Side-chain changes in a nanobody designed against a Symmachiella STAS domain-containing protein

Target, the STAS domain-containing protein from Symmachiella: MLELATGWQLQVENSTDWIFVRIEKIGTESVLPPLAESLWSLGEQQQIQRFILEVANPVWMTSYLIGQLILLHKRANLEGGTLRLCGLSDDNHSVLRRMGLGDRFPNHASREDAVMGHMPSKPR

Starting nanobody (the binder), numbered sequentially rather than by an antibody scheme: QVQLVESGGGLVQAGGSLRLSCAASGSVVSKSVLGWYRQAPGKQRELVAAIYISGRKEYADSVKGRFTISRDNAKNTVYLQMNSLKPGDTAVYYCNLSLRARGFVITYWGQGTQVTVSS

Here is the predicted structure of the unmutated complex.
């Protein structure tokens, strides 16, 4: 997408009940924009507060990204919605678990599993 | 908040033609990059054609000379004219639309329309 020139991409798919978003890094030098505000805005106009976010490689689970996830999760729950994650690398999910966020953000294997709320297999 | 609706798919004999349409909600087509993609069963989704904001077009090698992407900004719609269809063109065809907003490239996908080319 050379004409659009940015370091970050959101792949958006909507359903009646859910907004599916995959975040991708498509450049080398961009600061992550305010993700929670951006995703919330996508949902406001459709009255959807239920989000599934796929975090594609090589997007790292930085402290800033984690803060954005916590913010959106809190905001969505206040409105009767939720935020669920899918497709996390083992490394990214380990970061969330080390921060005590493994139960809040289980790593669903697929979008379909996240919609259904199926718990992933726990690593041993 | 862009919604995309594809139409124009169907069953057609080899050598035939179809025209796919993708209507976008909102007046965003003139400021967006638009693409047609396809996915056959058991295969990965692949780019078929793109039309850039400048009007520059890009095609997969497998469809060059047979398919034409175009857009109508007034109707907020993108088209894929498919001529000389082959059984290998059988797939679900998706349109997408990409624009810059809030520091992201935001890409919206339609639900797809089936194209089946019989021998």
């Amino acid at each position: 997408m050379l004409e659009l020139a940015t370091g970050w991409q959101l792949q958006v798919e909507n359903s009646t009940d859910w907004i599916f978003v995959r975040i991708e890094k498509i450049g080398t030098e961009s600061v992550l924009p305010p993700l929670a505000e951006s995703l919330w805005s996508l949902g406001e106009q459709q009255q959807i507060q239920r989000f599934i976010l796929e975090v594609a490689n090589p997007v790292w689970m930085t402290s800033y990204l984690i803060g954005q996830l916590i913010l959106l999760h809190k905001r969505a729950n206040l409105e009767g919605g939720t935020l669920r994650l899918c497709g996390l690398s083992d490394d990214n999910h380990s970061v969330l678990r080390r921060m005590g966020l493994g139960d809040r953000f289980p790593n669903h294997a697929s979008r379909e599993d996240a919609v259904m709320g199926h718990m992933p297999s726990k690593p041993r | 908040q862009v919604q995309l609706v594809e139409s124009g798919g169907g069953l057609v004999q080899a050598g035939g033609s179809l025209r796919l349409s993708c209507a976008a909600s909102g007046s965003v087509v003139s400021k967006s990059v638009l693409g047609w993609y396809r996915q056959a069963p058991g295969k990965q989704r692949e780019l078929v054609a793109a039309i850039y904001i400048s009007g520059r077009k890009e095609y997969a090698d497998s469809v060059k000379g047979r398919f034409t992407i175009s857009r109508d900004n007034a109707k907020n719609t993108v088209y894929l004219q498919m001529n000389s269809l082959k059984p290998g063109d059988t797939a679900v065809y998706y349109c997408n639309l990409s624009l810059r907003a809030r520091g992201f490239v935001i890409t919206y996908w339609g639900q797809g329309t089936q194209v089946t080319v019989s021998s």

All structures and binding outcomes described here were predicted by computer, not measured.

The first step, Leu99Tyr/Thr107Ile in the binder's CDR3, gave a predicted gain over the starting design. Leu99 had only grazed target Leu4, whereas the tyrosine reached lightly toward Leu42 and Gln45 on a target helix. Ile107 kept the threonine's backbone hydrogen bonds to target Leu10 and Val12 and its packing on Gln11, but traded a hydrogen bond to Gln9 for packing against it. Isoleucine, like threonine, is β-branched and suits such strand pairing, though this step could not divide the credit between the changes. The variant became the parent, the best design so far and the basis for further changes.

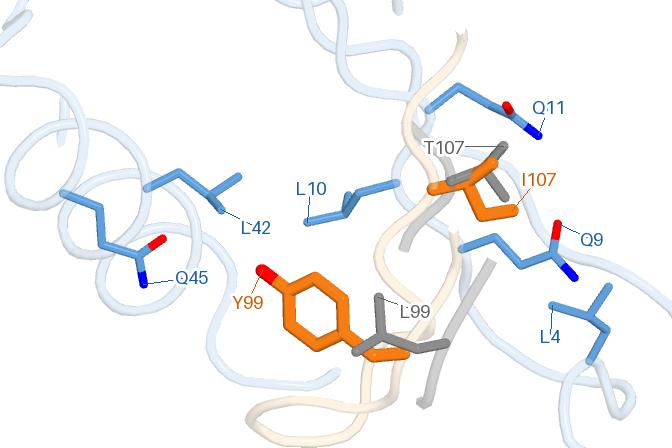
Leu99Tyr/Thr107Ile near target Gln9, Gln11, Leu42 and Gln45, with old side chains in gray, new ones in orange and target residues in blue. Dashes in these pictures mark polar contacts in a single prediction; the text goes by what most predictions agree on, which may be fewer bonds.

Val33Ala/Arg102Asp, in CDR1 and CDR3, sharply reduced predicted binding, and the parent was kept. Arg102 had lain against target Glu37 and Ser38, forming a salt bridge with Glu37 and a hydrogen bond with Ser41. The aspartate retained only a hydrogen bond to Ser38, while Ala33 lost the valine's faint contact with target Glu3. A negative charge beside Glu37 is a plausible cause, but the two changes were not separated.

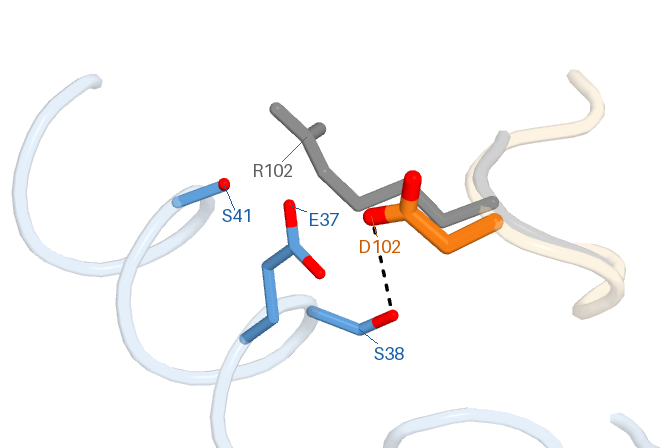
Arg102Asp beside target Glu37, Ser38 and Ser41.

With Tyr108Phe in CDR3, predicted affinity increased. The tyrosine had packed on target Val12 alone, whereas the phenylalanine also packed on Leu42 and Gln46. Removing the hydroxyl probably let the ring settle into this largely nonpolar site between strand and helix. Hydrogen bonds also appeared from binder Tyr99 to target Gln45 and from the backbone of binder Val2 to Gln46. This variant became the new parent.

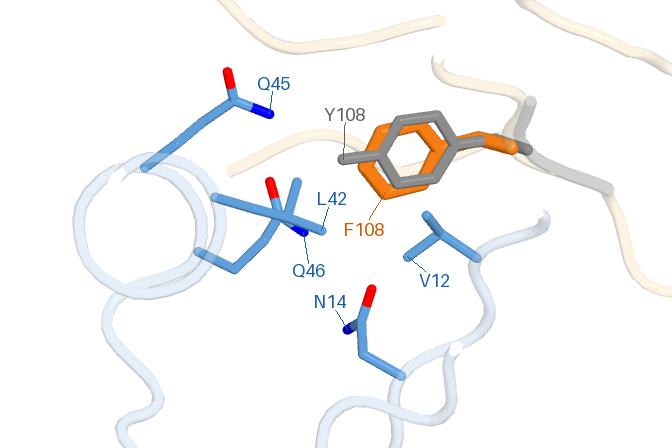
Tyr108Phe among target Val12, Leu42 and Gln46.

The reversion Tyr99Leu produced a predicted loss and was not kept. The leucine again only brushed target Leu4, the hydrogen bond to Gln45 was gone, and binder Phe108 no longer packed on Gln46. Tyrosine at position 99 therefore contributed in its own right, perhaps because its long ring could reach the helix and support neighboring contacts.

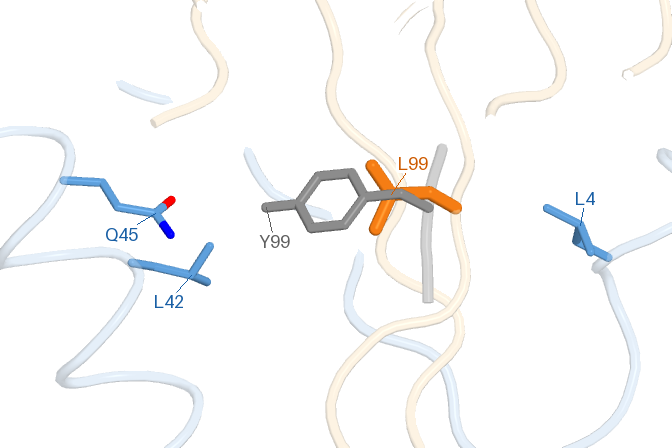
Tyr99Leu with target Leu4, Leu42 and Gln45.

Predicted affinity fell steeply with Phe108Asn, so the parent stood. Where the ring had packed on target Val12, Leu42 and Gln46, the asparagine made only marginal contact with Val12. The hydrogen bonds from binder Val2 and Tyr99 disappeared, as did a salt bridge between binder Arg56 and target Glu3. A small polar amide was evidently a poor substitute for a broad hydrophobic face.

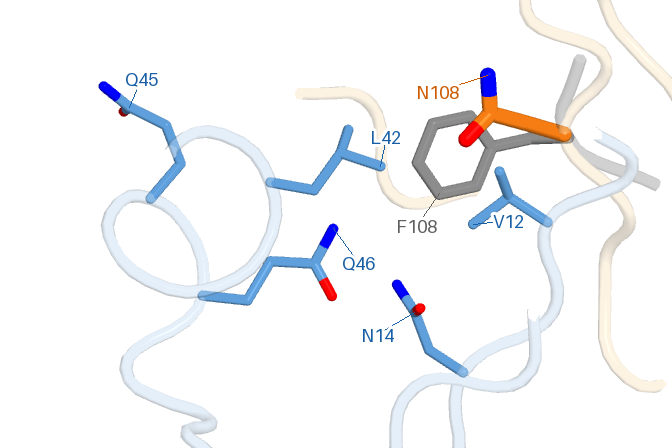
Phe108Asn among target Val12, Leu42 and Gln46.

Ala50Phe, in CDR2, caused a large predicted loss and was discarded. Ala50 had packed on target Met1, but the nanobody now adopted a different pose, with the phenylalanine against target Glu44 and Gln45. The original arrangement probably had no room for a ring there.

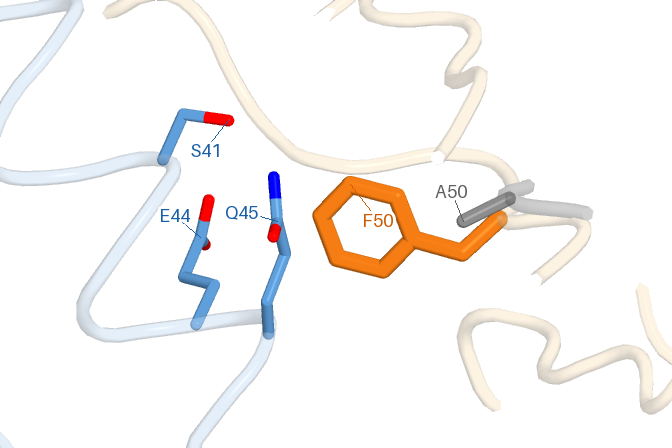
Ala50Phe, with the old binder laid onto the new pose, near target Ser41, Glu44 and Gln45.

After Tyr52Pro, also in CDR2, predicted binding was essentially unchanged, and the parent was retained. The tyrosine had packed on target Glu3, whereas the proline made no lasting contact. The Arg56 salt bridge to Glu3 and the packing of binder Val105 on target Leu4 and Gln9 also lapsed. These contacts, mostly with the target's N-terminal loop, apparently contributed little.

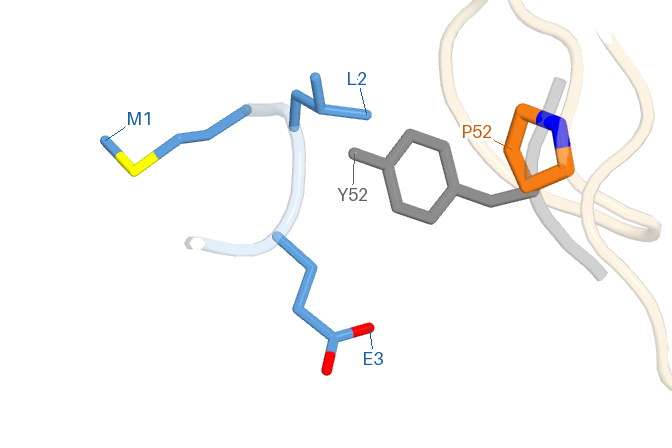
Tyr52Pro beside target Met1, Leu2 and Glu3.

Ala50Glu/Ser98Tyr, in CDR2 and CDR3, reduced predicted binding and was set aside. Ala50 had rested on target Met1 and Ser98 had just touched Leu4, but neither replacement held a steady contact. Binder Tyr52 and Arg56 lost their contacts with target Glu3, and Tyr99 its bond to Gln45. Both changes enlarged small residues and may have crowded the interface, although either could have been responsible.

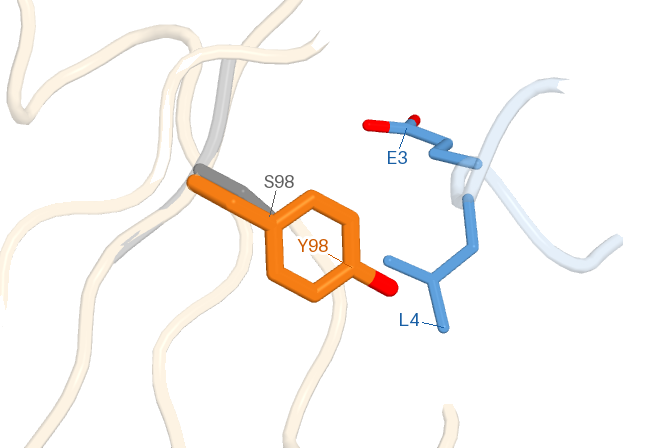
Ser98Tyr near target Glu3 and Leu4.

A large predicted loss followed Tyr99Gly, which was not adopted. The glycine had no stable contact in place of the hydrogen bond to target Gln45, and binder Phe108 again lost its packing on Gln46. Since glycine fared worse than leucine, side-chain bulk probably mattered here, possibly by holding CDR3 in shape.

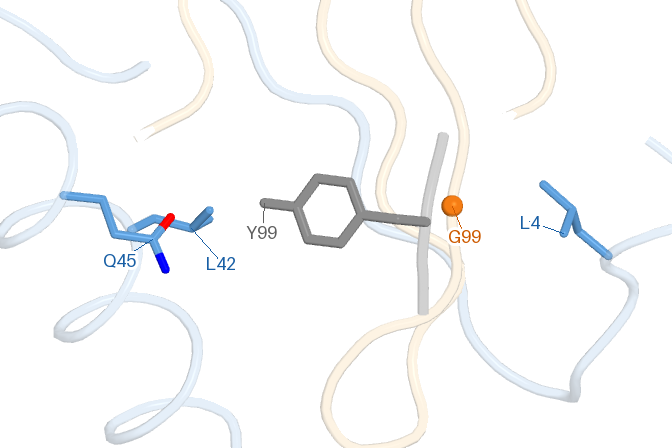
Tyr99Gly with target Leu4, Leu42 and Gln45.

Ile107Leu/Phe108Trp left predicted affinity about the same, and the parent remained. Leu107 reproduced the isoleucine's packing on target Gln9 and Gln11 and its backbone bonds to Leu10 and Val12, so β-branching seemed unnecessary. Trp108 covered Val12, Leu42 and Gln46 as the phenylalanine had. The hydrogen bond from binder Tyr99 to Gln45 vanished without evident cost, suggesting that the tyrosine's value did not rest on that bond alone.

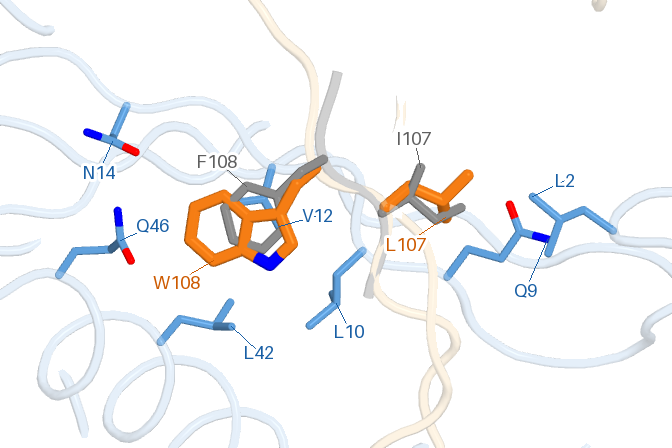
Ile107Leu/Phe108Trp with target Gln9, Leu10, Val12, Leu42 and Gln46.

Glu58Phe/Ile106Val, in CDR2 and CDR3, severely reduced predicted binding and was rejected. In the parent, Glu58 had only skimmed target Met1 and Leu2, while Ile106 packed on Leu10. The variant could not be placed reliably on the target, leaving no new contacts to explain the loss or assign it to either change.

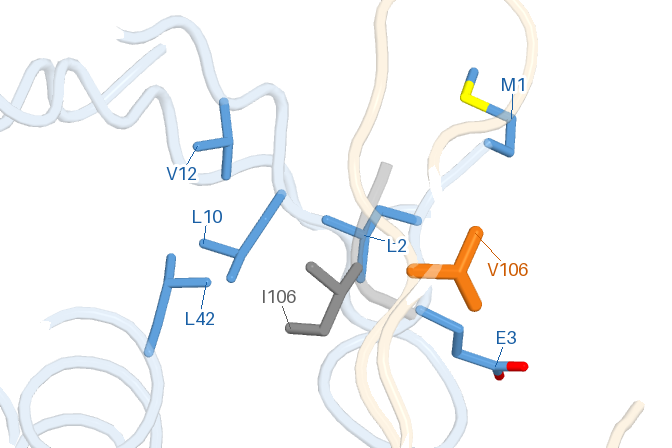
Ile106Val with target Leu10, Val12 and Leu42.

Gly103Leu, in CDR3, lowered predicted affinity, and the glycine was kept. It had lain loosely by target Trp8 and Pro33, whereas the leucine packed on Pro33 and made a backbone hydrogen bond to Thr6. The binder's Arg56 salt bridge was lost, but that had been tolerated with Tyr52Pro, so the contacts did not explain the result. The loop may need a backbone conformation that glycine adopts more easily.

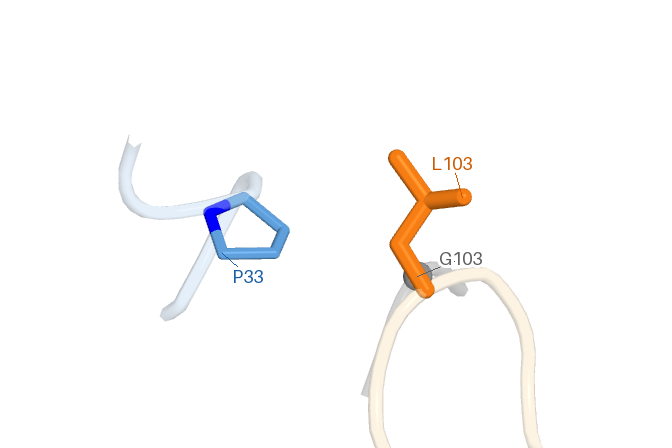
Gly103Leu beside target Pro33.

Arg102Met/Ile106Val made no appreciable difference to predicted binding and did not replace the parent. Methionine preserved the arginine's packing on target Glu37 and Ser38 without the salt bridge or the Ser41 contact, which suggested that a long side chain could serve without a positive charge. Val106 gave up the isoleucine's packing on target Leu10 for slight contacts with Leu10, Val12 and Leu42. Its tolerance here pointed to Glu58Phe as the likelier cause of the earlier loss with Glu58Phe/Ile106Val.

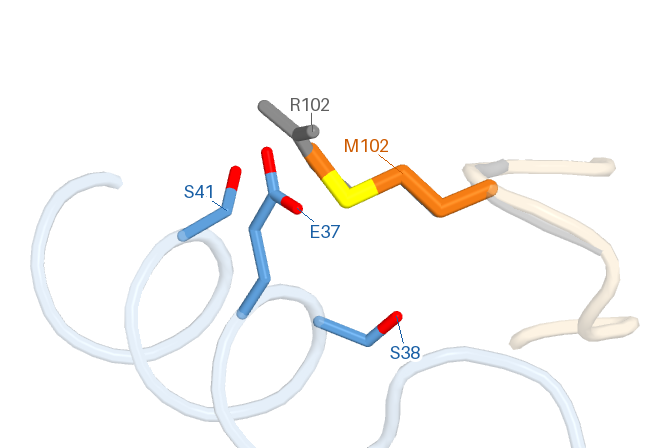
Arg102Met beside target Glu37, Ser38 and Ser41.

Phe108Leu brought a predicted loss and was not carried forward. The leucine still packed on target Val12 but lacked the ring's contacts with Leu42 and Gln46. The loss was milder than with asparagine, consistent with a site that rewards both hydrophobicity and enough size to span strand and helix.

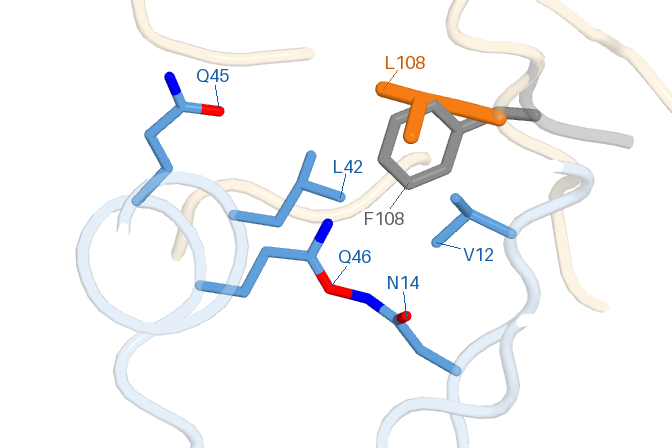
Phe108Leu among target Val12, Leu42 and Gln46.

With Ser98Glu, predicted affinity decreased greatly, and the parent was kept. The serine's faint contact with target Leu4 gave way to equally faint ones with Leu2 and Ala5, and binder Val105 stopped packing on target Gln9. Such small shifts hardly accounted for the result. A larger, charged side chain may have been difficult to accommodate beside this mostly nonpolar stretch.

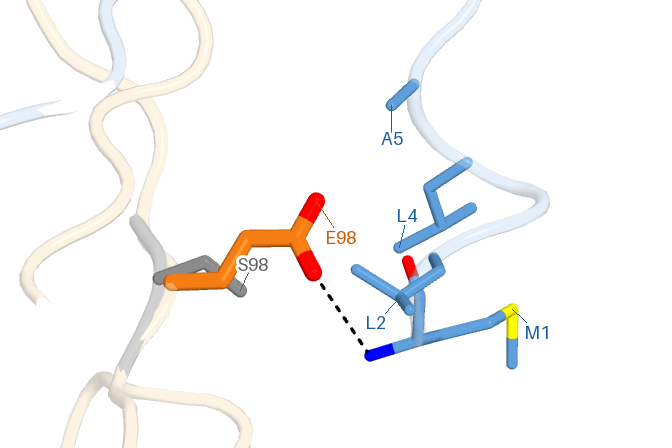
Ser98Glu near target Leu2, Leu4 and Ala5.

Predicted binding was reduced by Tyr52Lys/Gly103Met, which was not retained. Lys52 lost the tyrosine's packing on target Glu3 and, despite its opposite charge, formed no steady pairing with it. Met103, like the earlier leucine, packed on target Pro33 and hydrogen-bonded through its backbone to Thr6. Because Tyr52Pro had been neutral and Gly103Leu unfavorable, loss of the glycine was the more likely cause.

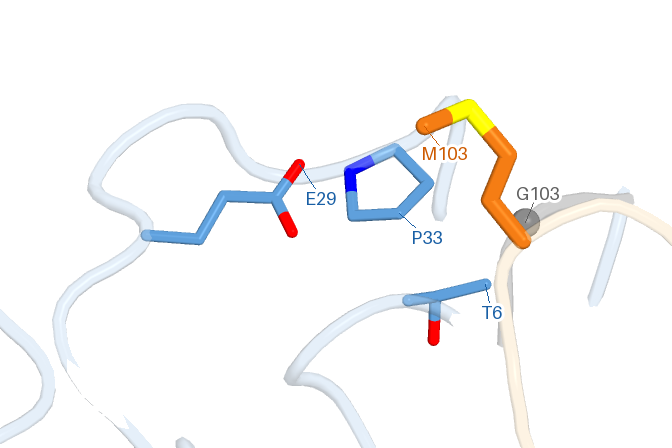
Gly103Met with target Thr6, Glu29 and Pro33.

Tyr99Arg/Phe104Val, both in CDR3, led to a large predicted loss and was dropped. In the parent, Tyr99 had bonded to target Gln45, and Phe104 had nestled among Trp8, Leu10, Leu32, Pro33, Leu35 and Ser38. No dependable pose emerged for the variant. Valine would probably leave much of that hydrophobic pocket empty, but other replacements of Tyr99 had been costly alone, so the blame could not be placed on one change.

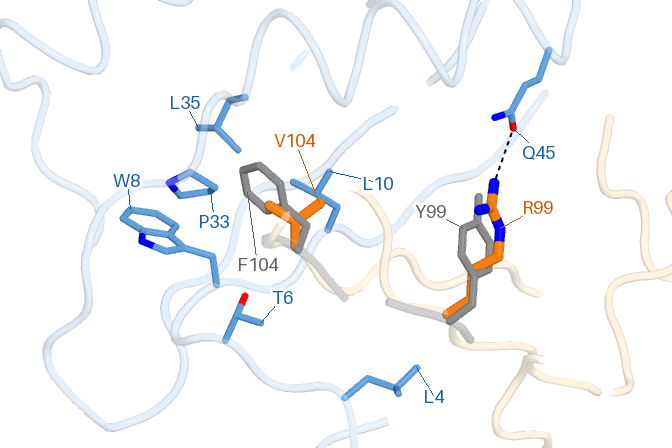
Tyr99Arg/Phe104Val with target Trp8, Leu10, Pro33, Leu35 and Gln45.

Arg100Val, in CDR3, also greatly reduced predicted affinity, and the parent was kept. The arginine had made only glancing contacts with target Glu3, Leu4 and Thr6, yet without it the model found no convincing binding pose. Those contacts did not explain so large an effect. The arginine may have supported the loop's conformation or complemented the charge of Glu3.

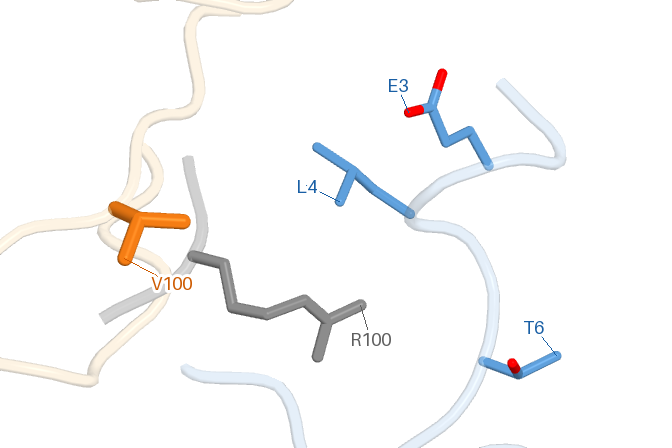
Arg100Val, with the variant laid onto the parent's pose, near target Glu3, Leu4 and Thr6.

The best design overall was thus Leu99Tyr/Thr107Ile/Tyr108Phe, with a confidently modelled interface and a large predicted gain over the starting nanobody.

Final sequence: QVQLVESGGGLVQAGGSLRLSCAASGSVVSKSVLGWYRQAPGKQRELVAAIYISGRKEYADSVKGRFTISRDNAKNTVYLQMNSLKPGDTAVYYCNLSYRARGFVIIFWGQGTQVTVSS

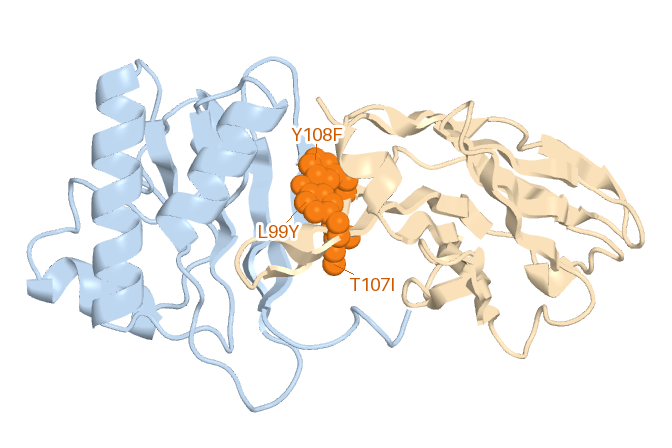
The whole final complex, with the target in pale blue, the binder in pale orange and the side chains that differ from the start as orange spheres.

Taken together, the predictions favored a binder whose CDR3 paired with the target's strand, through backbone bonds from Val105 and Ile107 to target Trp8, Leu10 and Val12, with an aromatic ring at either end. Binder Phe104 occupied the pocket around target Trp8, Leu10 and Leu35, though it was never changed alone. Position 108 did best with a large ring lacking a hydroxyl against target Val12, Leu42 and Gln46: phenylalanine, or tryptophan when paired with Leu107. Tyrosine was preferred at binder position 99, near target Gln45. Isoleucine or leucine served at 107, and a long side chain, arginine or methionine, at 102 beside target Glu37.

The predictions also favored keeping the binder's small Ala50, Ser98 and Gly103, as well as Arg100, despite their limited contacts, whereas Tyr52 was dispensable. They argued against smaller or polar residues at 108, shortening the side chain at 99, bulk at 50 or 103 and glutamate at 98, and less certainly against aspartate at 102 and phenylalanine at 58.